# Tuning an antibody Fv against ribosomal protein uS11

This site on uS11, a small ribosomal subunit protein from Listeria monocytogenes, poses a mixed chemical problem. A binder must cover exposed aromatic and aliphatic side chains while satisfying the serines, acids and bases beside them, because burying a polar group without a partner is costly.

Target sequence: MARKTNTRKRRVKKNIESGIAHIRSTFNNTIVMITDTHGNALAWSSAGSLGFKGSRKSTPFAAQMAAESAAKSAQEHGLKTLEVTVKGPGSGREAAIRALQAAGLEVTAIKDVTPVPHNGCRPPKRRRV

Starting antibody: VH: QVQLVQSGAEVKKPGASVKVSCKASGYSFLYHPTHWVRQAPGQGLEWMGRIFPKGGATKYAPRLQDRVTMTRDTSTSTVYMELSSLRSEDTAVYYCARLDPVSHEYWGQGTTVTVSS VL: DVVMTQSPLSLPVTLGQPASISCKSSQSVDPDDGFKTLNWFQQRPGQSPRRLIYWISNRASGVPDRFSGSGSGTDFTLKISRVEAEDVGVYYCMQGDEDLYTFGQGTRLEIK

Every structure here is a prediction, and every outcome is computed from those models rather than measured. Antibody residues carry H: or L: for the heavy or light chain and are numbered sequentially along each chain. Target residues have no prefix.

## 1. H:H104N and L:A60L

With H:H104N in CDR-H3 and L:A60L in CDR-L2, predicted affinity falls sharply, and the starting design remains the running best. H:His104 lies against Ser73, Glu76 and His77 on a target helix. Asparagine hydrogen-bonds to these residues but packs only against His77, while elsewhere H:Pro33 leaves Leu50. Position L:60 makes no lasting contact in either form, and the loss cannot be assigned to one change.

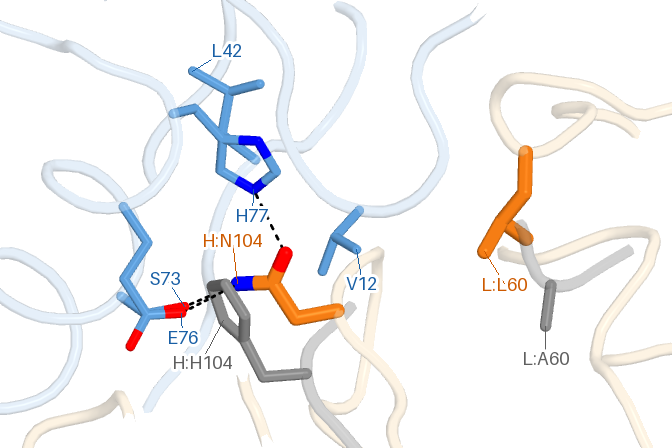
H:H104N and L:A60L, with old side chains in gray, new ones in orange, and target residues Val12, Leu42, Ser73, Glu76 and His77 in blue. Only one of the repeated predictions is pictured each time, with dashes for its possible hydrogen bonds; only those that persist from model to model count as bonds in the text.

## 2. L:P31S and L:D32E

The CDR-L1 pair L:P31S and L:D32E ranks better and is carried forward. Neither original residue holds a steady contact, and afterward L:Glu32 only grazes Arg24. However, L:Phe35 and L:Glu98 now rest against Trp44. Replacing proline may let the loop settle differently, though the changes are not tested separately.

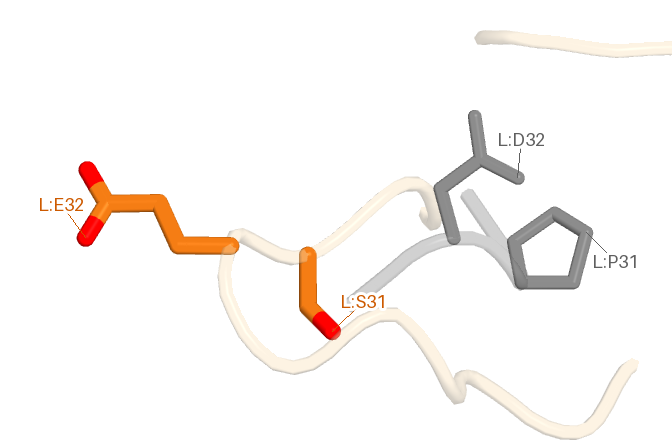
L:P31S and L:D32E, with the old binder overlaid on the new pose and no target residue near enough to draw.

## 3. H:R50G and H:Y106K

Combining H:R50G in CDR-H2 with H:Y106K in CDR-H3 leaves predicted affinity about the same, so neither is kept. Glycine gives up the arginine's hydrogen bonds to the Gly48 and Ser49 backbone, and lysine loses the tyrosine's faint touch on Glu76. As the pose shifts, H:Lys59 bonds to the Ser49 backbone, which may compensate.

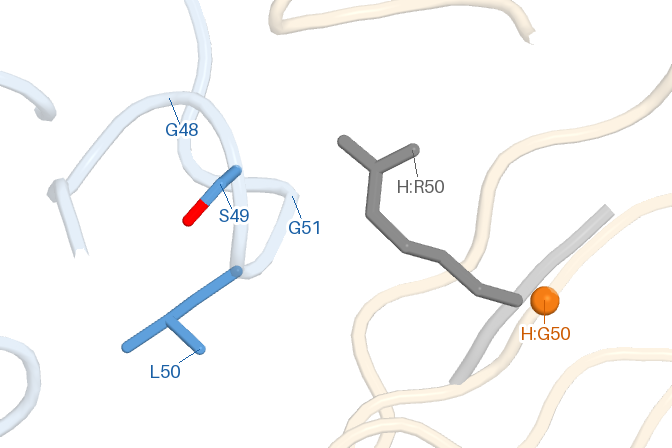
H:R50G beside Gly48, Ser49, Leu50 and Gly51.

## 4. H:T58I and H:H104D

Together, H:T58I and H:H104D are expected to reduce affinity, and both are dropped. In CDR-H2, position H:58 loses its backbone hydrogen bond to Lys53. H:Asp104 replaces the histidine's helix contacts with a negative charge near Glu76. Repulsion could contribute, but this pair does not show that aspartate alone is harmful.

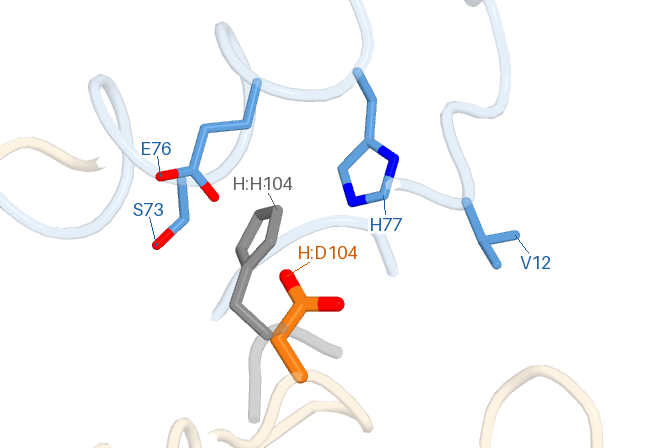
H:H104D with Val12, Ser73, Glu76 and His77.

## 5. H:A57L and L:G34P

The design with H:A57L in CDR-H2 and L:G34P in CDR-L1 ranks level with the running best and is set aside. Where the smaller residues only skim the target, leucine lies against Gly51 and Phe52, and proline against Ile31 and Trp44. The pose moves and other contacts disappear, including the bond from H:Arg98 to Ser73. Added local packing does not guarantee a higher rank.

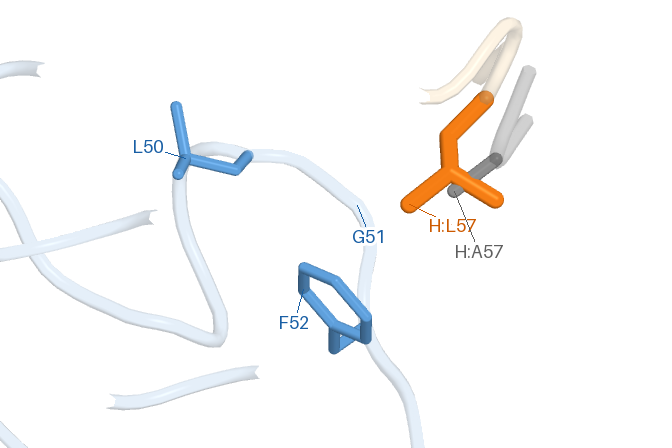
H:A57L next to Leu50, Gly51 and Phe52.

## 6. H:K54E and H:H104Y

Predicted affinity decreases greatly with H:K54E and H:H104Y, so the running best stands. In CDR-H2, H:Glu54 keeps the lysine's contact with Met65 but reverses its charge. H:Tyr104 lies against Glu76 and His77 and no longer engages Ser73, while H:Asp100 ends up near the like-charged Glu76. Extra negative charge facing this helix and the larger ring are both plausible causes.

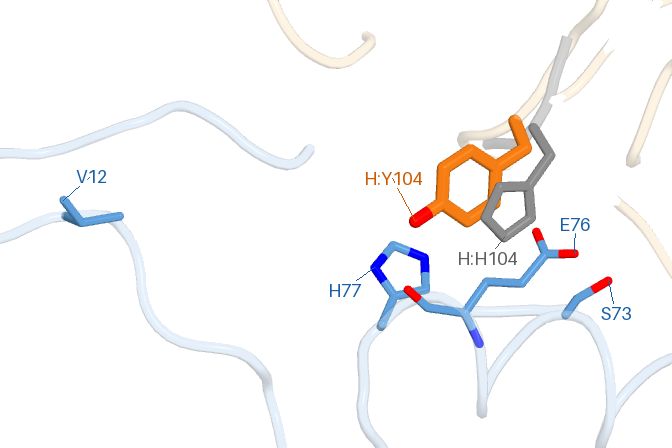
H:H104Y among Val12, Ser73, Glu76 and His77.

## 7. H:H104T and L:D33M

Pairing H:H104T with L:D33M makes little difference to the ranking, and neither is retained. The short threonine only brushes Glu76 and His77. In CDR-L1, methionine extends the aspartate's contact with Ile31 to Arg24 and Thr26. In the shifted pose, gains on one side may offset losses on the other.

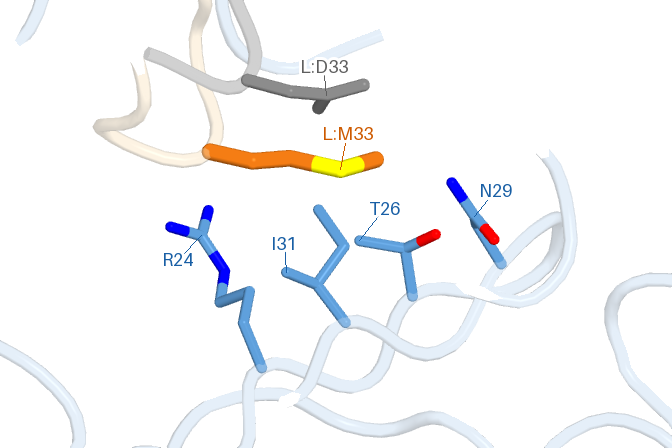
L:D33M with Arg24, Thr26, Asn29 and Ile31.

## 8. L:G96S

The single change L:G96S in CDR-L3 leaves predicted affinity essentially unchanged and is not kept. Neither glycine nor serine touches the target consistently. Although the pose adjusts, the position seems to have room for a small side chain.

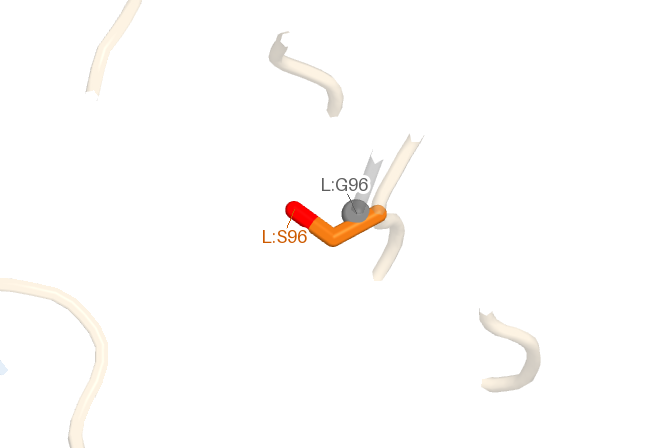
L:G96S, with no target residue close enough to show.

## 9. L:E98H

With L:E98H, also in CDR-L3, the design ranks about the same, and the glutamate stays. Histidine preserves the packing against Trp44 and Gly48, the hydrogen bond to Ser46 and the backbone pairing with Ser49, but loses the bond to Asn29. A negative charge appears unnecessary here.

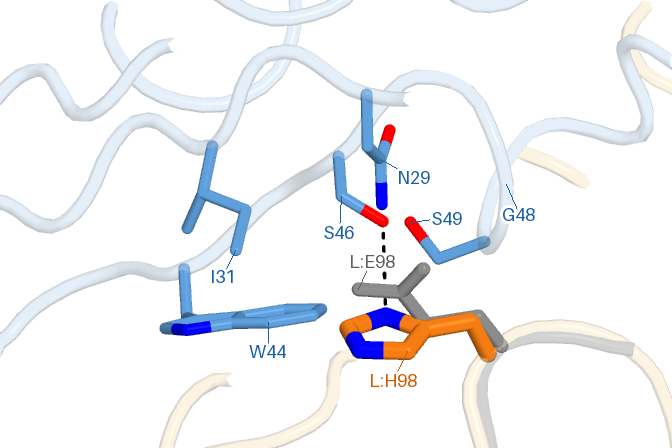
L:E98H amid Asn29, Ile31, Trp44, Ser46, Gly48 and Ser49.

## 10. H:H104I

Predicted affinity holds steady with H:H104I alone, which is not adopted. The isoleucine side chain cannot form hydrogen bonds, and it leaves the helix for Val12 as the pose shifts. H:Tyr106 also reaches Val12. The histidine's polar network therefore seems replaceable, perhaps because nonpolar contact makes up for it.

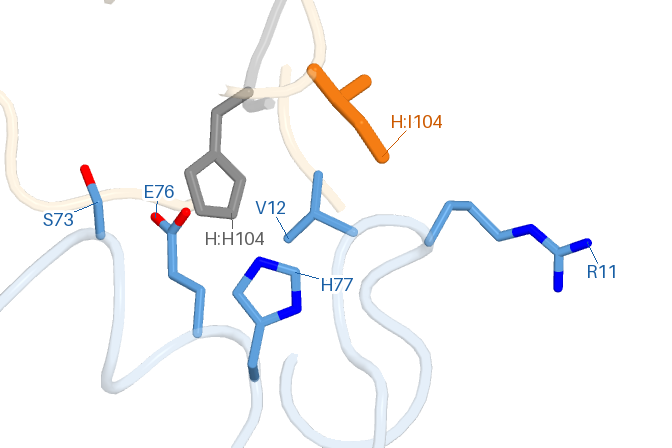
H:H104I with Arg11, Val12, Ser73, Glu76 and His77.

## 11. H:H32F and H:H104D

Introducing H:H32F in CDR-H1 along with H:H104D gives a similar rank, leaving the running best in place. Phenylalanine keeps the contacts with Lys72 and Ser73 but not Ser69. Aspartate again sits near Glu76, now with a hydrogen bond to His77. The altered pose also brings the heavy chain's N-terminus against Arg8 and Lys9. Any cost of this aspartate seems to depend on context.

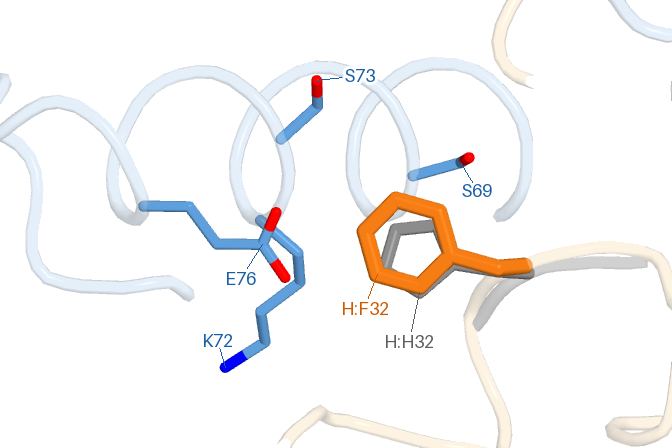
H:H32F facing Ser69, Lys72, Ser73 and Glu76.

## 12. L:D33W

L:D33W has no clear effect on predicted affinity and is left behind. Aspartate rests only on Ile31, whereas the indole also spreads over Arg24, Thr26 and Asn29. Meanwhile, L:Glu98 loses Trp44. This position appears to accept bulk without rewarding it.

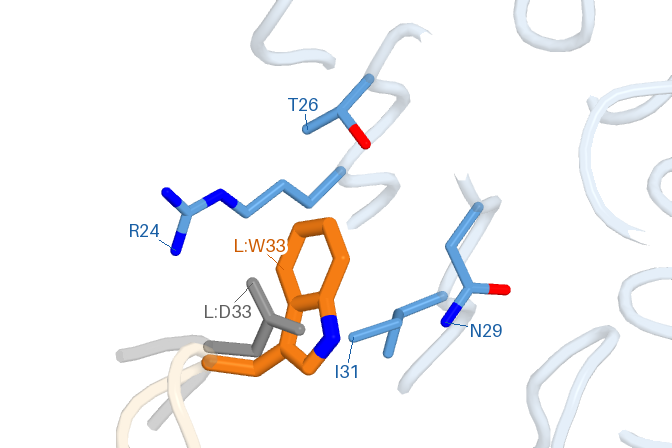
L:D33W beside Arg24, Thr26, Asn29 and Ile31.

## 13. H:A57L

On its own, H:A57L is expected to enhance affinity, and it joins the running best. Leucine again turns a glancing contact into packing against Gly51 and Phe52. A glycine beside an aromatic ring offers an accessible surface that plausibly suits a longer nonpolar side chain. The pose shifts, and L:Asp33 gains a salt bridge to Arg24. Comparison with trial 5 suggests that L:G34P cancels the benefit there.

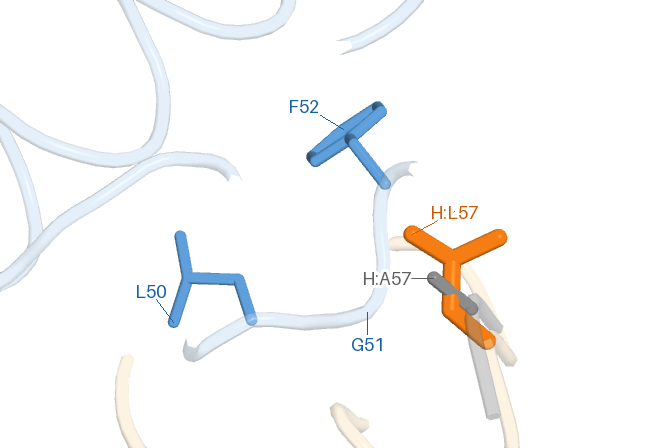
H:A57L with Leu50, Gly51 and Phe52.

## 14. H:H104T and L:D33Y

H:H104T with L:D33Y ranks alongside the new running best and is not carried forward. Threonine again forfeits the histidine's hydrogen bonds. Tyrosine trades the Arg24 salt bridge and Ile31 contact for packing against His22 and Met33, plus a backbone hydrogen bond to Trp44. These exchanges may roughly balance.

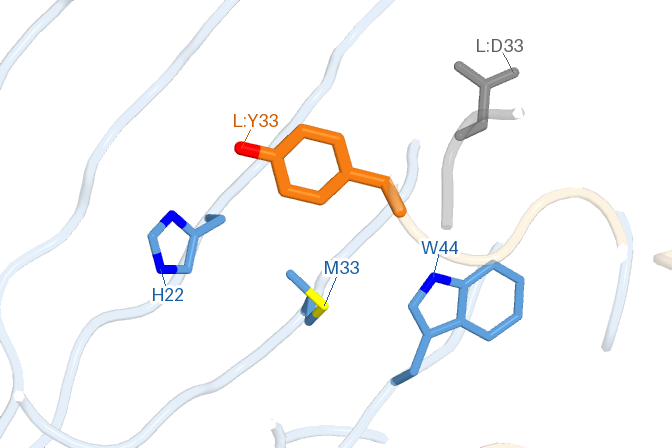
L:D33Y near His22, Met33 and Trp44, with the old binder overlaid on the new pose.

## 15. H:L57I and H:H104N

After H:L57I and H:H104N, predicted affinity is much the same, so the running best is unchanged. Isoleucine covers Gly51 and Phe52 as leucine does. Asparagine keeps hydrogen bonds to Glu76 and the Ser73 backbone but loses the ring's packing. Its tolerance here argues against blaming it alone for trial 1.

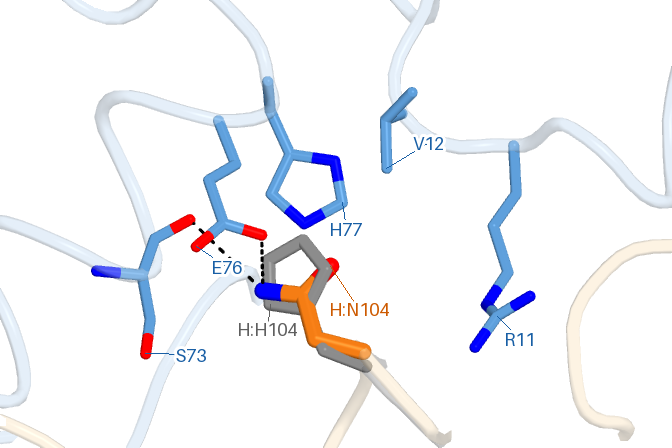
H:H104N with Arg11, Val12, Ser73, Glu76 and His77.

## 16. H:P101I

H:P101I in CDR-H3 ranks neither clearly higher nor lower, and proline is retained. Both side chains lie against Trp44, suggesting that this contact needs nonpolar surface more than it needs proline's rigid ring.

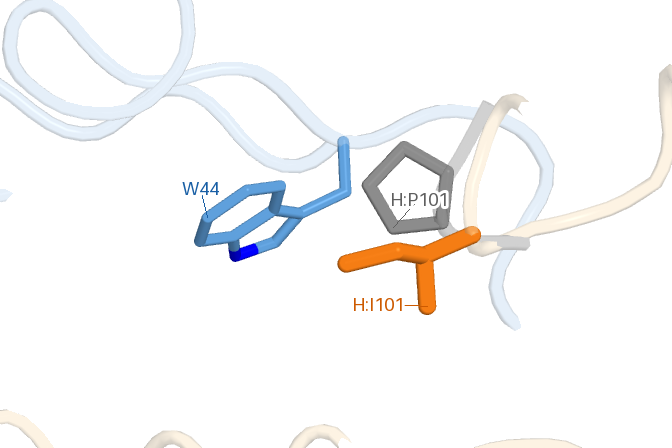
H:P101I against Trp44.

## 17. H:G55V and H:H104N

With H:G55V in CDR-H2 and H:H104N, predicted affinity rises slightly, and both changes are kept. Glycine has no stable contact, whereas valine reaches the hydrophobic pair Phe61 and Met65. H:Asn104 retains only the bond to the Ser73 backbone, and H:Lys54 loses its salt bridge to Glu68. The new packing may outweigh these losses, but no trial isolates the valine.

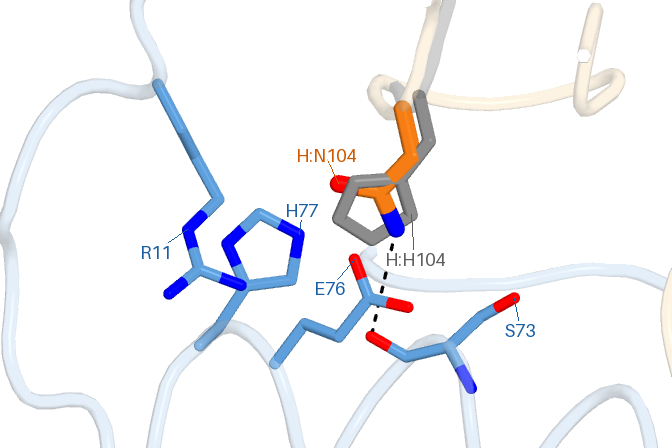
H:H104N beside Arg11, Ser73, Glu76 and His77.

## The resulting design

The overall best comes from trial 17 and carries L:P31S, L:D32E, H:G55V, H:A57L and H:H104N. It ranks far higher than the start, and its interface is predicted with confidence.

Final antibody: VH: QVQLVQSGAEVKKPGASVKVSCKASGYSFLYHPTHWVRQAPGQGLEWMGRIFPKVGLTKYAPRLQDRVTMTRDTSTSTVYMELSSLRSEDTAVYYCARLDPVSNEYWGQGTTVTVSS VL: DVVMTQSPLSLPVTLGQPASISCKSSQSVDSEDGFKTLNWFQQRPGQSPRRLIYWISNRASGVPDRFSGSGSGTDFTLKISRVEAEDVGVYYCMQGDEDLYTFGQGTRLEIK

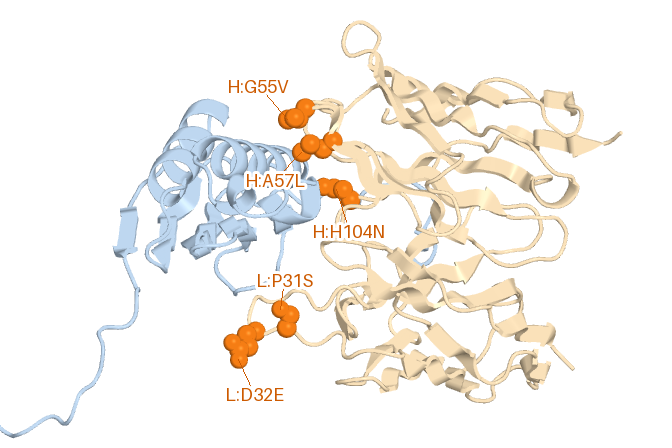
The whole final complex, with the target in pale blue, the binder in pale orange and side chains that differ from the start as orange spheres.

## What the predictions favor

The predictions favor medium-sized aliphatic side chains in CDR-H2. The clearest case is H:Leu57 over Gly51 and Phe52, with weaker support for H:Val55 against Phe61 and Met65. H:Phe52 covers Leu50 and Met65 nearby. Around Trp44, the modelled interface uses nonpolar surface from H:Pro101 and the aromatic rings of L:Phe35 and L:Trp55. In CDR-L1, L:Ser31 and L:Glu32 are favored as a pair, apparently through an indirect effect.

The helix bearing Ser73, Glu76 and His77 takes polar partners. H:Arg98 supplies a salt bridge, and H:Asp100, H:Ser103 and H:Asn104 supply hydrogen bonds, while the rings of H:Tyr31 and H:His32 lie against Lys72. Most of these positions are never varied, so their roles rest on the models alone. Position H:104 accepts several side chains depending on context, with none shown to beat histidine by itself.

Extra bulk at L:33 brings no predicted gain, and proline at L:34 may erase one. The combinations to avoid are H:K54E with H:H104Y, H:T58I with H:H104D, and L:A60L with H:H104N. The first two suggest caution about adding negative charge opposite the helix's glutamates.